# A nanobody against dynein light chain Tctex-type 1

The starting design was a 112-residue nanobody lying across two helical stretches of a land-plant dynein light chain Tctex-type 1. All structures and binding effects described here were computed, not measured.

Target sequence: MPPKENEDAMFILDEIKTVIKDSIDEAIGSQQFNHDKVTHWTNGVSESCIKRLAVLNKPFKYVVTTVIMQKNGAGMIMATSCFWDKAADGSNTIRWENKTMYVIVTVFGAAI

Starting nanobody: EVQLVESGGGLVQAGGSLRLSCVASGITIRFDLLAWYRQPPGNERDWVATIADDVTLYADSVKGRFTVSRDNAKNTLYLQMNSLEPEDTATYYCWDRDNNIWGQGTLVTVSS

Predicted complex (target, then binder):
């Protein structure tokens, strides 16, 4: 009953999900929206994600996008489209929120 | 001969603790990306935790209760499991992702 042998080259969604959540927690924690800090947080989340992804030592190129949006009644629709190898490449998006803001992070991994 | 051997599994009451060990022979795991997976009875294998260099990642279901660590002098990977729940019942496997080697597993049974 061992796990499948060919998973070592796959984009592992559960690991990426955890990378994103830990990066948000490290950069923002429990803080509420603050116009003076939002650029710093956006960069911090993205950089934290990249640092963690680089240690995973996988044959992937990564792209990380981070969006922080104040809750003010406006709607937002976000979509992604990729032309790639669905069996080898992947992405994961985490929608995080607190009382005053949304934080939306997507990690794209393209196998090389 | 290269192998990973898990030990430390057994029967434990809910709320209890166990420490799993994964001893490597024939390779040095010091710089490898290592992971713990578990397979609950009759279910697919689930990711539990990953350690690479200084980075540790955990599945949501175990975060705060399980700790992965490595002792390079003993060439051994550990999983400390605290506050065990019946849902943690599974066969636990260690995986060296860089060499694509799995252990044979150690059974953990958590009774209510």
């Amino acid at each position: 009953m061992p796990p499948k042998e060919n998973e070592d080259a796959m984009f592992i969604l559960d690991e990426i999900k955890t990378v994103i959540k830990d990066s948000i927690d490290e950069a923002i924690g429990s803080q509420q929206f603050n116009h003076d800090k939002v650029t710093h947080w956006t960069n911090g989340v993205s950089e934290s994600c990249i640092k963690r992804l680089a240690v995973l030592n996988k044959p992937f190129k990564y792209v990380v996008t981070t969006v922080i949006m104040q809750k003010n009644g406006a709607g937002m629709i976000m979509a992604t489209s990729c032309f790639w190898d669905k069996a080898a490449d992947g992405s994961n998006t985490i929608r995080w929120e607190n009382k005053t803001m949304y934080v939306i992070v997507t990690v794209f991994g393209a196998a090389i | 001969e290269v192998q990973l051997v898990e030990s430390g599994g057994g029967l434990v009451q809910a709320g209890g603790s166990l420490r799993l060990s994964c001893v490597a022979s024939g390779i040095t795991i010091r710089f490898d990306l290592l992971a713990w997976y578990r397979q609950p009875p009759g279910n697919e294998r689930d990711w539990v935790a990953t350690i690479a260099d200084d980075v540790t990642l955990y599945a949501d279901s175990v975060k705060g209760r399980f700790t992965v660590s490595r002792d390079n002098a003993k060439n051994t990977l550990y999983l400390q499991m605290n506050s065990l729940e019946p849902e943690d019942t599974a066969t636990y496997y260690c995986w060296d992702r860089d060499n694509n080697i799995w252990g044979q597993g150690t059974l953990v049974t958590v009774s209510s």

Numbering runs sequentially along each chain rather than by an antibody scheme, and residues are the binder's unless assigned to the target.

Framework Trp47 and CDR2 Leu57 covered the target helix bearing Glu15, Thr18 and Val19. Thr50 and Arg97 both bonded to target Glu15, while Asp60 and Lys63 formed salt bridges with target Lys21 and Asp22. Leu33, Ala52 and Val55 met the second helix at target Val55 and Leu56, and Arg45, Tyr93 and Trp102 lay against target Pro3. Each design was compared with the best one so far, called the template.

## CDR2 and the neighbouring loops

Model output for p.Thr50Asn + p.Ala52Trp + p.Trp95His indicated impaired binding. In the template, Thr50 hydrogen-bonded to target Glu15, Ala52 rested on target Val55, and CDR3 Trp95 covered target Glu7 and Asp8. The variant had no reliable pose. Crowding by tryptophan at 52 was plausible, but three contacts had changed at once.

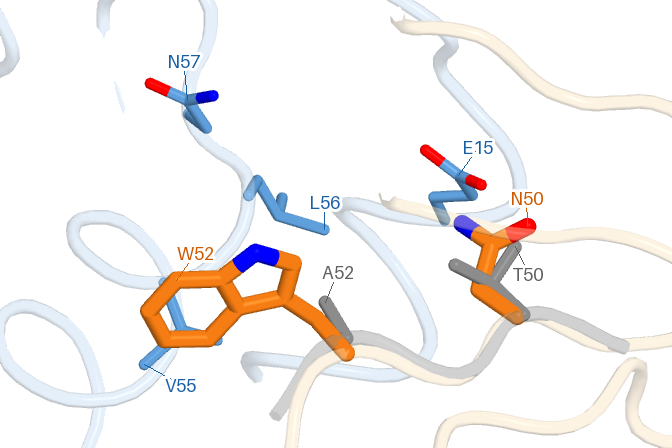
The p.Ala52Trp and p.Thr50Asn edits on the template's pose near target Glu15, Val55 and Leu56, with old side chains gray, new ones orange and target residues blue. The close-ups each come from a single predicted structure, whose polar contacts are dashed; the text counts only contacts that most of the models share.

The p.Asp53Val variant was predicted to engage the target less strongly than the template did. CDR2 Asp53 had only grazed target Val55, and a hydrophobic partner might have seemed a better match, yet no dependable pose emerged. So faint a contact did not explain the loss.

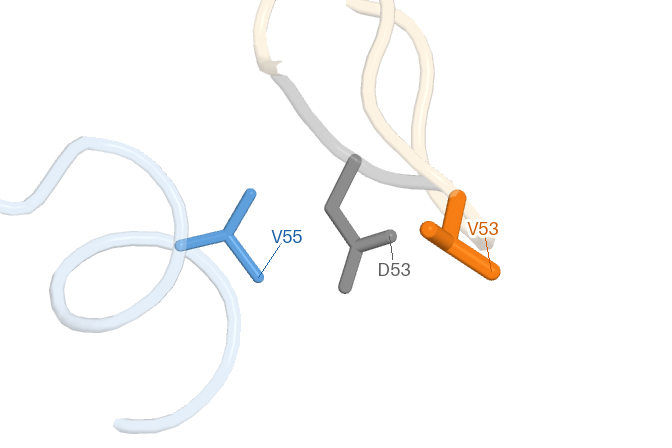
The p.Asp53Val edit beside target Val55.

The computed binding call for p.Arg97Tyr was a loss. CDR3 Arg97 had formed a salt bridge with target Glu15 and lain against target Asp8 and Lys58. Tyrosine removed a possible repulsion from that lysine, but could not supply the salt bridge, and the variant's placement was uncertain.

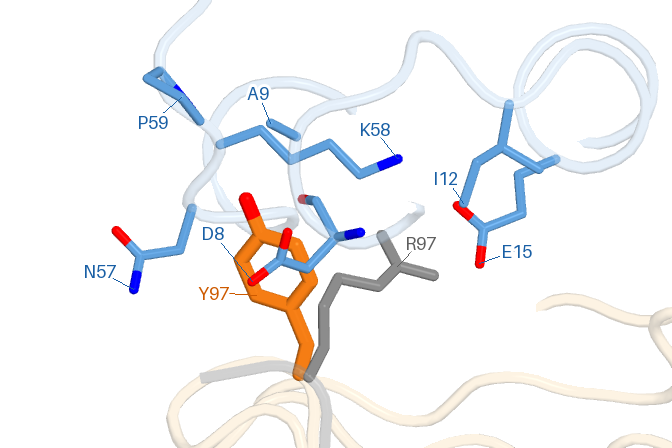
The p.Arg97Tyr edit on the template's pose near target Asp8, Glu15 and Lys58.

For p.Leu57Tyr, the model indicated impaired binding. Leu57 had fitted against target Thr18 and Val19, whereas the tyrosine variant found no settled position. This helical surface probably suited a compact aliphatic group better than a long, rigid ring with a polar tip.

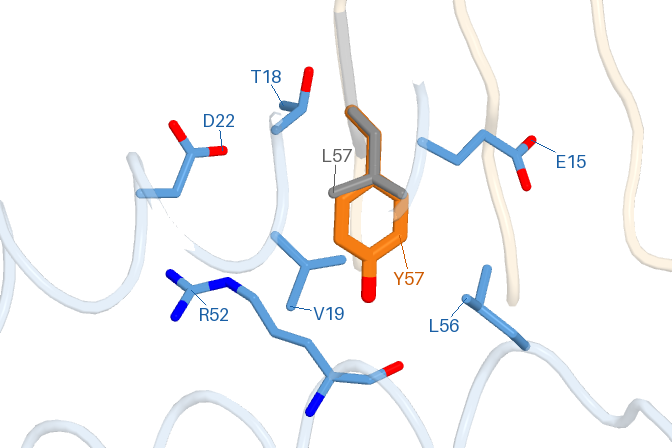
The p.Leu57Tyr edit on the template's pose near target Thr18 and Val19.

The p.Leu33Arg + p.Ala52Tyr variant was expected to bind less strongly than the template. CDR1 Leu33 and CDR2 Ala52 had made nonpolar contacts with target Leu56 and Val55, respectively. The edits brought charge and bulk to that patch, and either might have accounted for the lack of a clear pose.

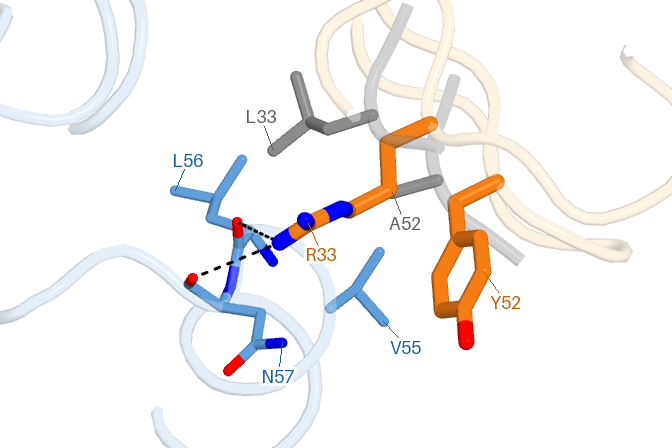
The p.Leu33Arg and p.Ala52Tyr edits near target Val55, Leu56 and Asn57.

## The CDR2 strand and the surroundings of target Glu15

The predicted call for p.Tyr58Ile was a gain. Tyr58 had made a backbone hydrogen bond to target Thr18, while Ile58 merely brushed that residue, so direct contact did not explain the result. Beta-branched isoleucine favors extended backbones and may have helped position the strand. This design became the template, with Leu57 now also reaching target Glu15 and Leu56.

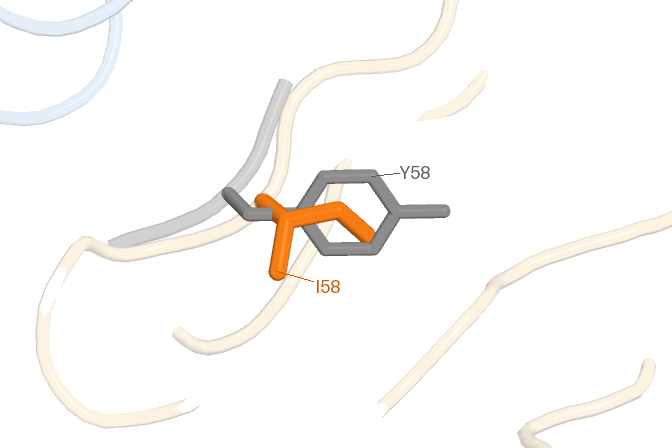
The p.Tyr58Ile edit, with no target residue close enough to be drawn.

Modelling of p.Leu33Lys + p.Ala52Met + p.Leu57Tyr showed greatly impaired binding. Leu33 had rested on target Leu56, Ala52 had skimmed target Val55 and Leu56, and Leu57 had spanned both helices. No credible pose remained. Tyrosine at 57 had already fared poorly alone, though the added charge and length at the other positions could have contributed.

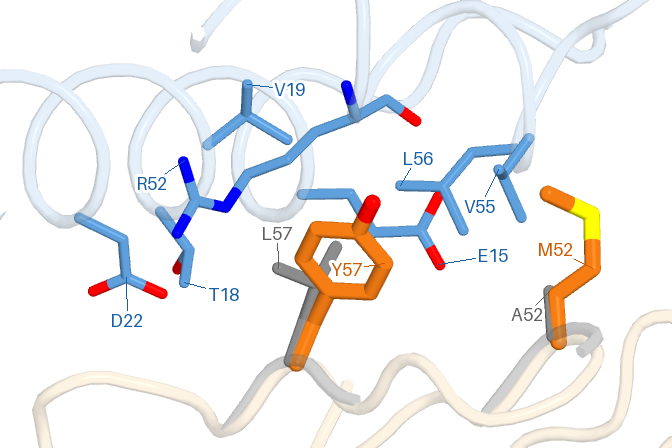
The p.Leu57Tyr and p.Ala52Met edits on the template's pose near target Thr18, Val19, Val55 and Leu56.

The p.Leu33Ile + p.Thr50Arg + p.Leu57Met variant was predicted to engage the target far less strongly than the template. Both leucines had touched target Leu56, and Thr50 had hydrogen-bonded to target Glu15. Arginine could in principle pair with that glutamate, but may have been too long for the space. With no trustworthy pose, the cause stayed open.

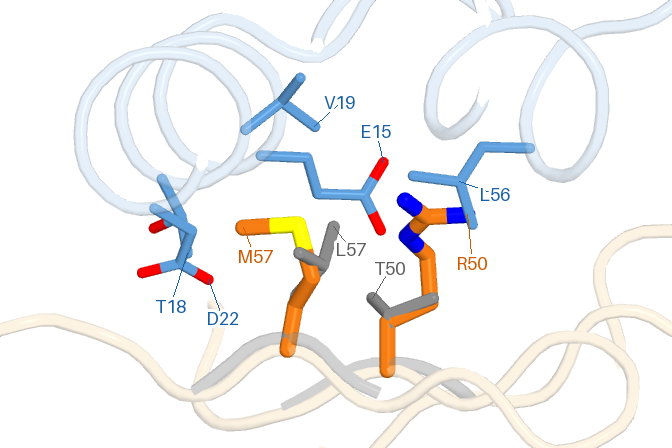
The p.Thr50Arg and p.Leu57Met edits on the template's pose near target Glu15, Thr18 and Val19.

The computed call for p.Leu33Gly + p.Ile58Tyr + p.Arg97Phe was a large loss. Glycine removed the side chain that met target Leu56, tyrosine undid the earlier edit beside target Thr18, and phenylalanine could not replace the salt bridge to target Glu15. The complex was poorly defined, and the costs could not be separated.

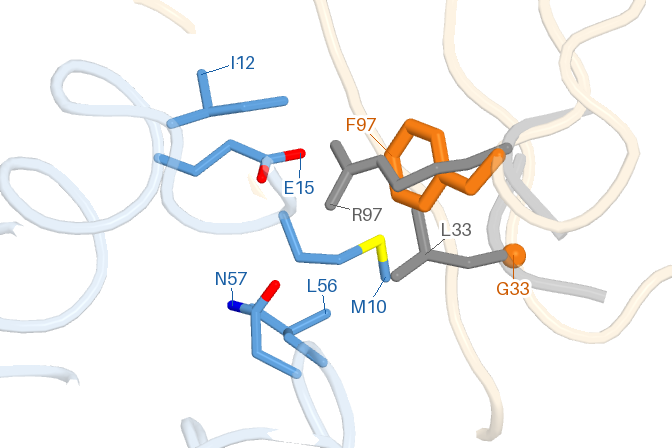
The p.Arg97Phe and p.Leu33Gly edits on the template's pose near target Ile12, Glu15 and Leu56.

Model output for p.Arg97Lys + p.Asn100Arg pointed to severely impaired binding. Arg97 had paired with target Glu15, and Asn100, also in CDR3, had just reached target Asp8. Positive side chains looked reasonable opposite these acids, yet the variant lacked a reliable pose.

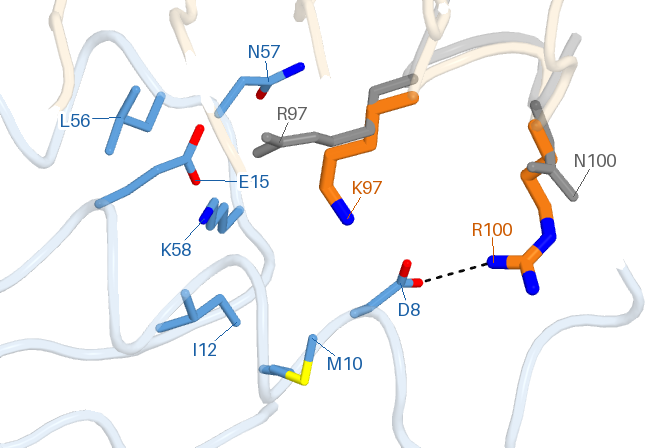
The p.Arg97Lys and p.Asn100Arg edits near target Asp8, Glu15 and Lys58.

With p.Arg97Lys alone, the binder was again expected to engage the target far less strongly than the template, and its placement was again unresolved. The lysine was therefore sufficient for a large loss. It preserved the charge facing target Glu15, which suggested that arginine's flat, multiply hydrogen-bonding end mattered more than charge alone.

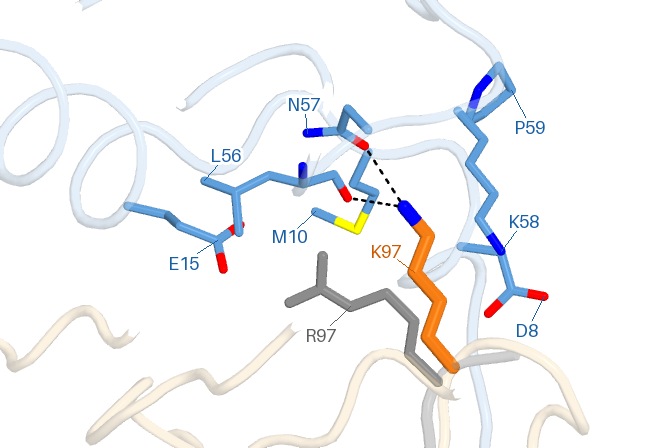
The p.Arg97Lys edit near target Glu15, Asn57 and Lys58.

The predicted call for p.Leu33Val + p.Thr50Ile + p.Ile58Asn was a heavy loss. Valine shortened the side chain facing target Leu56, isoleucine removed the hydroxyl that bonded to target Glu15, and asparagine replaced a residue only lightly touching target Thr18. Leaving the glutamate short of a partner was a plausible cost, but no clear pose supported that reading.

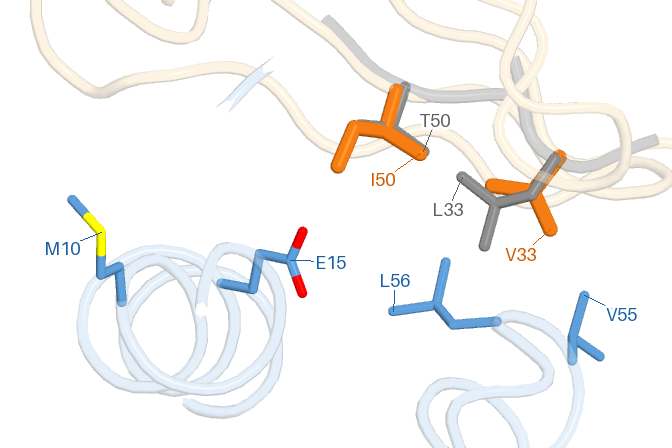
The p.Leu33Val and p.Thr50Ile edits near target Glu15, Val55 and Leu56.

## The second target helix and its adjoining loop

For p.Val55Met + p.Asn100Arg, the model indicated improved binding. The binder's Val55 had scarcely reached target Val55 and Leu56, whereas the longer, flexible Met55 lay against both and against target Arg52. Position 100 exchanged a glancing contact with target Asp8 for one with target Glu5. Elsewhere, Trp47 gained contact with target Ile12, and Arg97 with target Lys58. Methionine's extra packing was the likelier explanation, although it was never tested alone. Both edits entered the template.

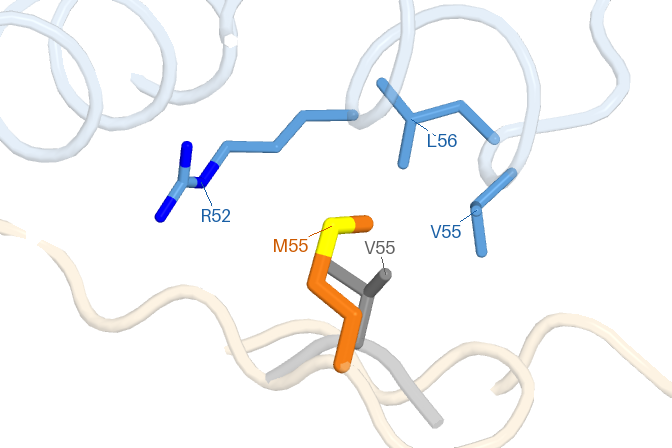
The p.Val55Met edit against target Arg52, Val55 and Leu56.

The p.Arg97Trp + p.Arg100His variant was predicted to bind far less strongly than this template. Arg97 had by now shifted to hydrogen-bond with the backbone of target Asn57 while lying along target Lys58, and Arg100 only grazed target Glu5. No dependable pose resulted. As with tyrosine and phenylalanine, a large ring at 97 may have fitted this loop poorly.

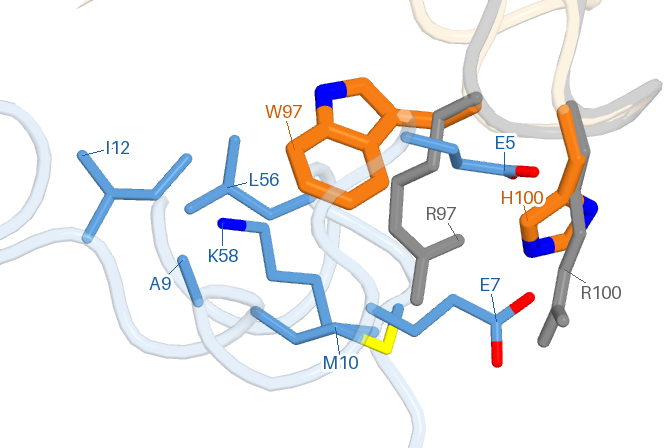
The p.Arg97Trp and p.Arg100His edits on the template's pose near target Glu5, Leu56 and Lys58.

The computed call for p.Thr50Ile + p.Asp53Asn was a large loss. Isoleucine could not reproduce the hydrogen bond from Thr50 to target Glu15, and asparagine neutralized a residue at the fringe of target Val55. The pose was uncertain. The missing hydroxyl was the more obvious suspect, but position 53 had also proved sensitive.

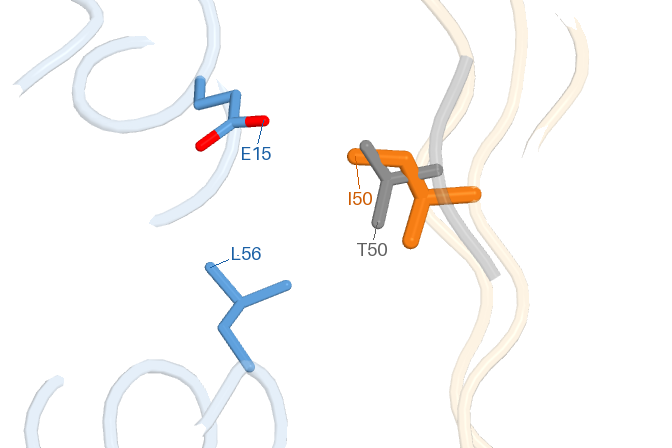
The p.Thr50Ile edit near target Glu15 and Leu56.

Model output for p.Arg97Lys on this template indicated impaired binding. This time a pose was obtained. Arginine's hold on the target's Asn57 backbone and Lys58 gave way to faint contacts with target Leu56 and Asn57. Trp47 lost target Ile12, and Tyr93 and Trp102 lost target Pro3, although Trp102 picked up target Pro2. Lysine apparently anchored the loop less well, with effects reaching the framework.

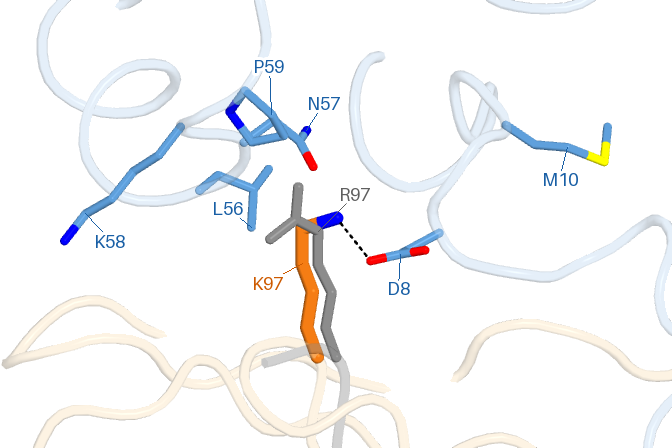
The p.Arg97Lys edit near target Leu56, Asn57 and Lys58.

The p.Leu33Ile + p.Ala52Pro + p.Arg100Asp variant was expected to engage the target much less strongly than the template. Leu33 and Ala52 had rested on target Leu56 and Val55, with Arg100 just touching target Glu5. Proline could have distorted CDR2, and aspartate could have been repelled by the target's acidic N-terminal segment. Without a settled pose, both remained conjecture.

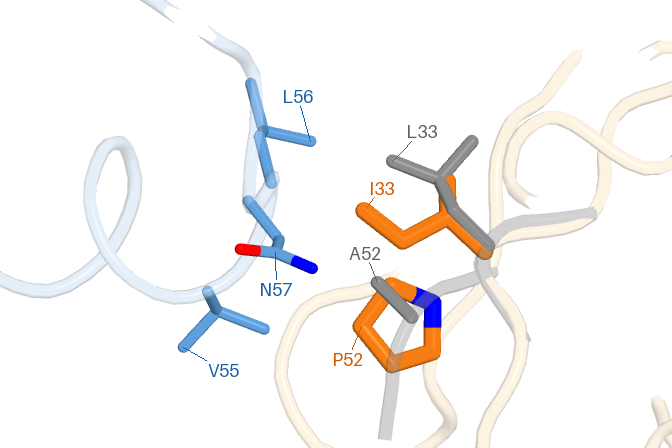
The p.Leu33Ile and p.Ala52Pro edits on the template's pose near target Val55 and Leu56.

The predicted call for p.Leu33Gly + p.Arg97His + p.Asn99Ser was a large gain. Gly33 gave up the contact with target Leu56, and His97 stayed against target Lys58 but lost the bond to the target's Asn57 backbone. CDR3 position 99 made no steady contact before or after. A backbone hydrogen bond from Ile58 to target Thr18, present in this template, also disappeared.

These losses did not explain the improvement. Smaller side chains may have eased crowding, and histidine, usually neutral, may have sat more comfortably beside a lysine. Gly33 had earlier appeared in a losing design, so the credit belonged to the combination, which became the template.

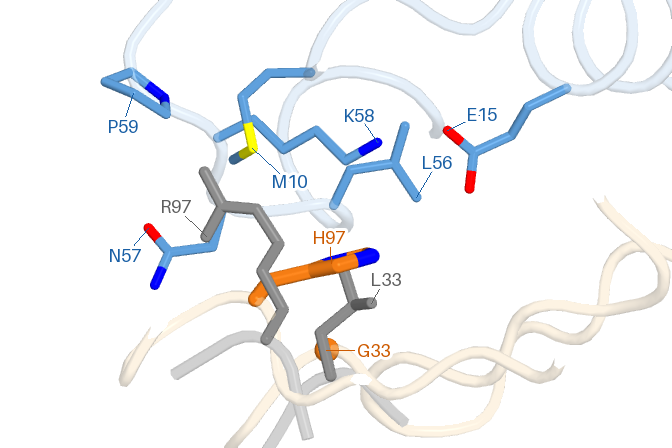
The p.Arg97His and p.Leu33Gly edits near target Leu56, Asn57 and Lys58.

Modelling of p.Ala52Val + p.Leu57Asp showed greatly impaired binding. Ala52 had lain against target Val55, and Leu57 against target Glu15, Thr18 and Val19. The variant had no convincing pose. Aspartate put a negative charge near a glutamate and removed nonpolar cover, a likely penalty, while valine may have crowded position 52.

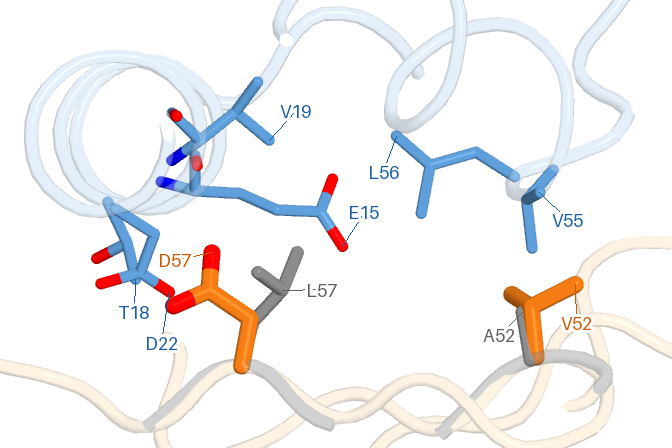
The p.Ala52Val and p.Leu57Asp edits on the template's pose near target Glu15, Thr18, Val19 and Val55.

## The interface as a whole

The best design carried p.Leu33Gly + p.Val55Met + p.Tyr58Ile + p.Arg97His + p.Asn99Ser + p.Asn100Arg. It was predicted to bind far better than the starting nanobody, with a confidently modelled interface.

Final nanobody: EVQLVESGGGLVQAGGSLRLSCVASGITIRFDGLAWYRQPPGNERDWVATIADDMTLIADSVKGRFTVSRDNAKNTLYLQMNSLEPEDTATYYCWDHDSRIWGQGTLVTVSS

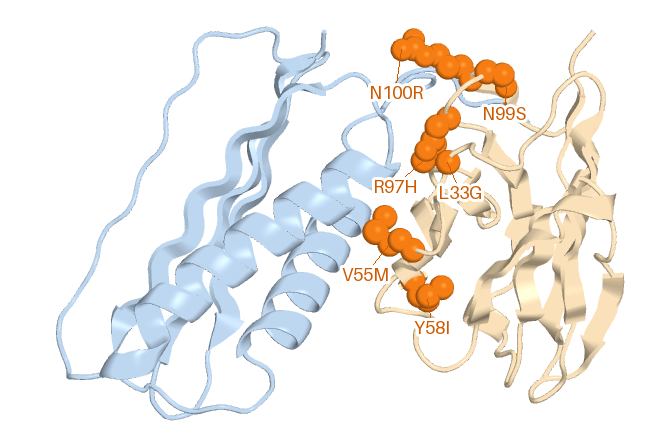
The whole final complex, with the target pale blue, the binder pale orange and side chains that differ from the start shown as orange spheres.

Along the target's first helix, the predictions favored aromatic Trp47 over target Ile12, Asp14, Glu15 and Thr18, a small hydroxyl at 50 for target Glu15, and leucine at 57 over target Thr18 and Val19. Complementary charges lined the edge, with Asp60 pairing with target Lys17 and Lys21, and Lys63 with target Asp22. Arg45 and Trp102 held target Pro3. These framework residues were never varied, so their importance was inferred from contacts alone.

At the second helix, the favored arrangement was a small Ala52 and the original Asp53 against target Val55, with a long, flexible, nonpolar Met55 reaching target Arg52, Val55 and Leu56. Compact His97 met target Lys58 in the company of Gly33 and Ser99, and isoleucine was preferred to tyrosine at 58 despite little direct contact.

The predictions disfavored tyrosine at 57, valine at 53, and lysine or tyrosine at 97, each tested alone. On the weaker evidence of combined edits, they also argued against replacing Thr50, enlarging Ala52, placing an acid at 57, or putting other large rings at 97.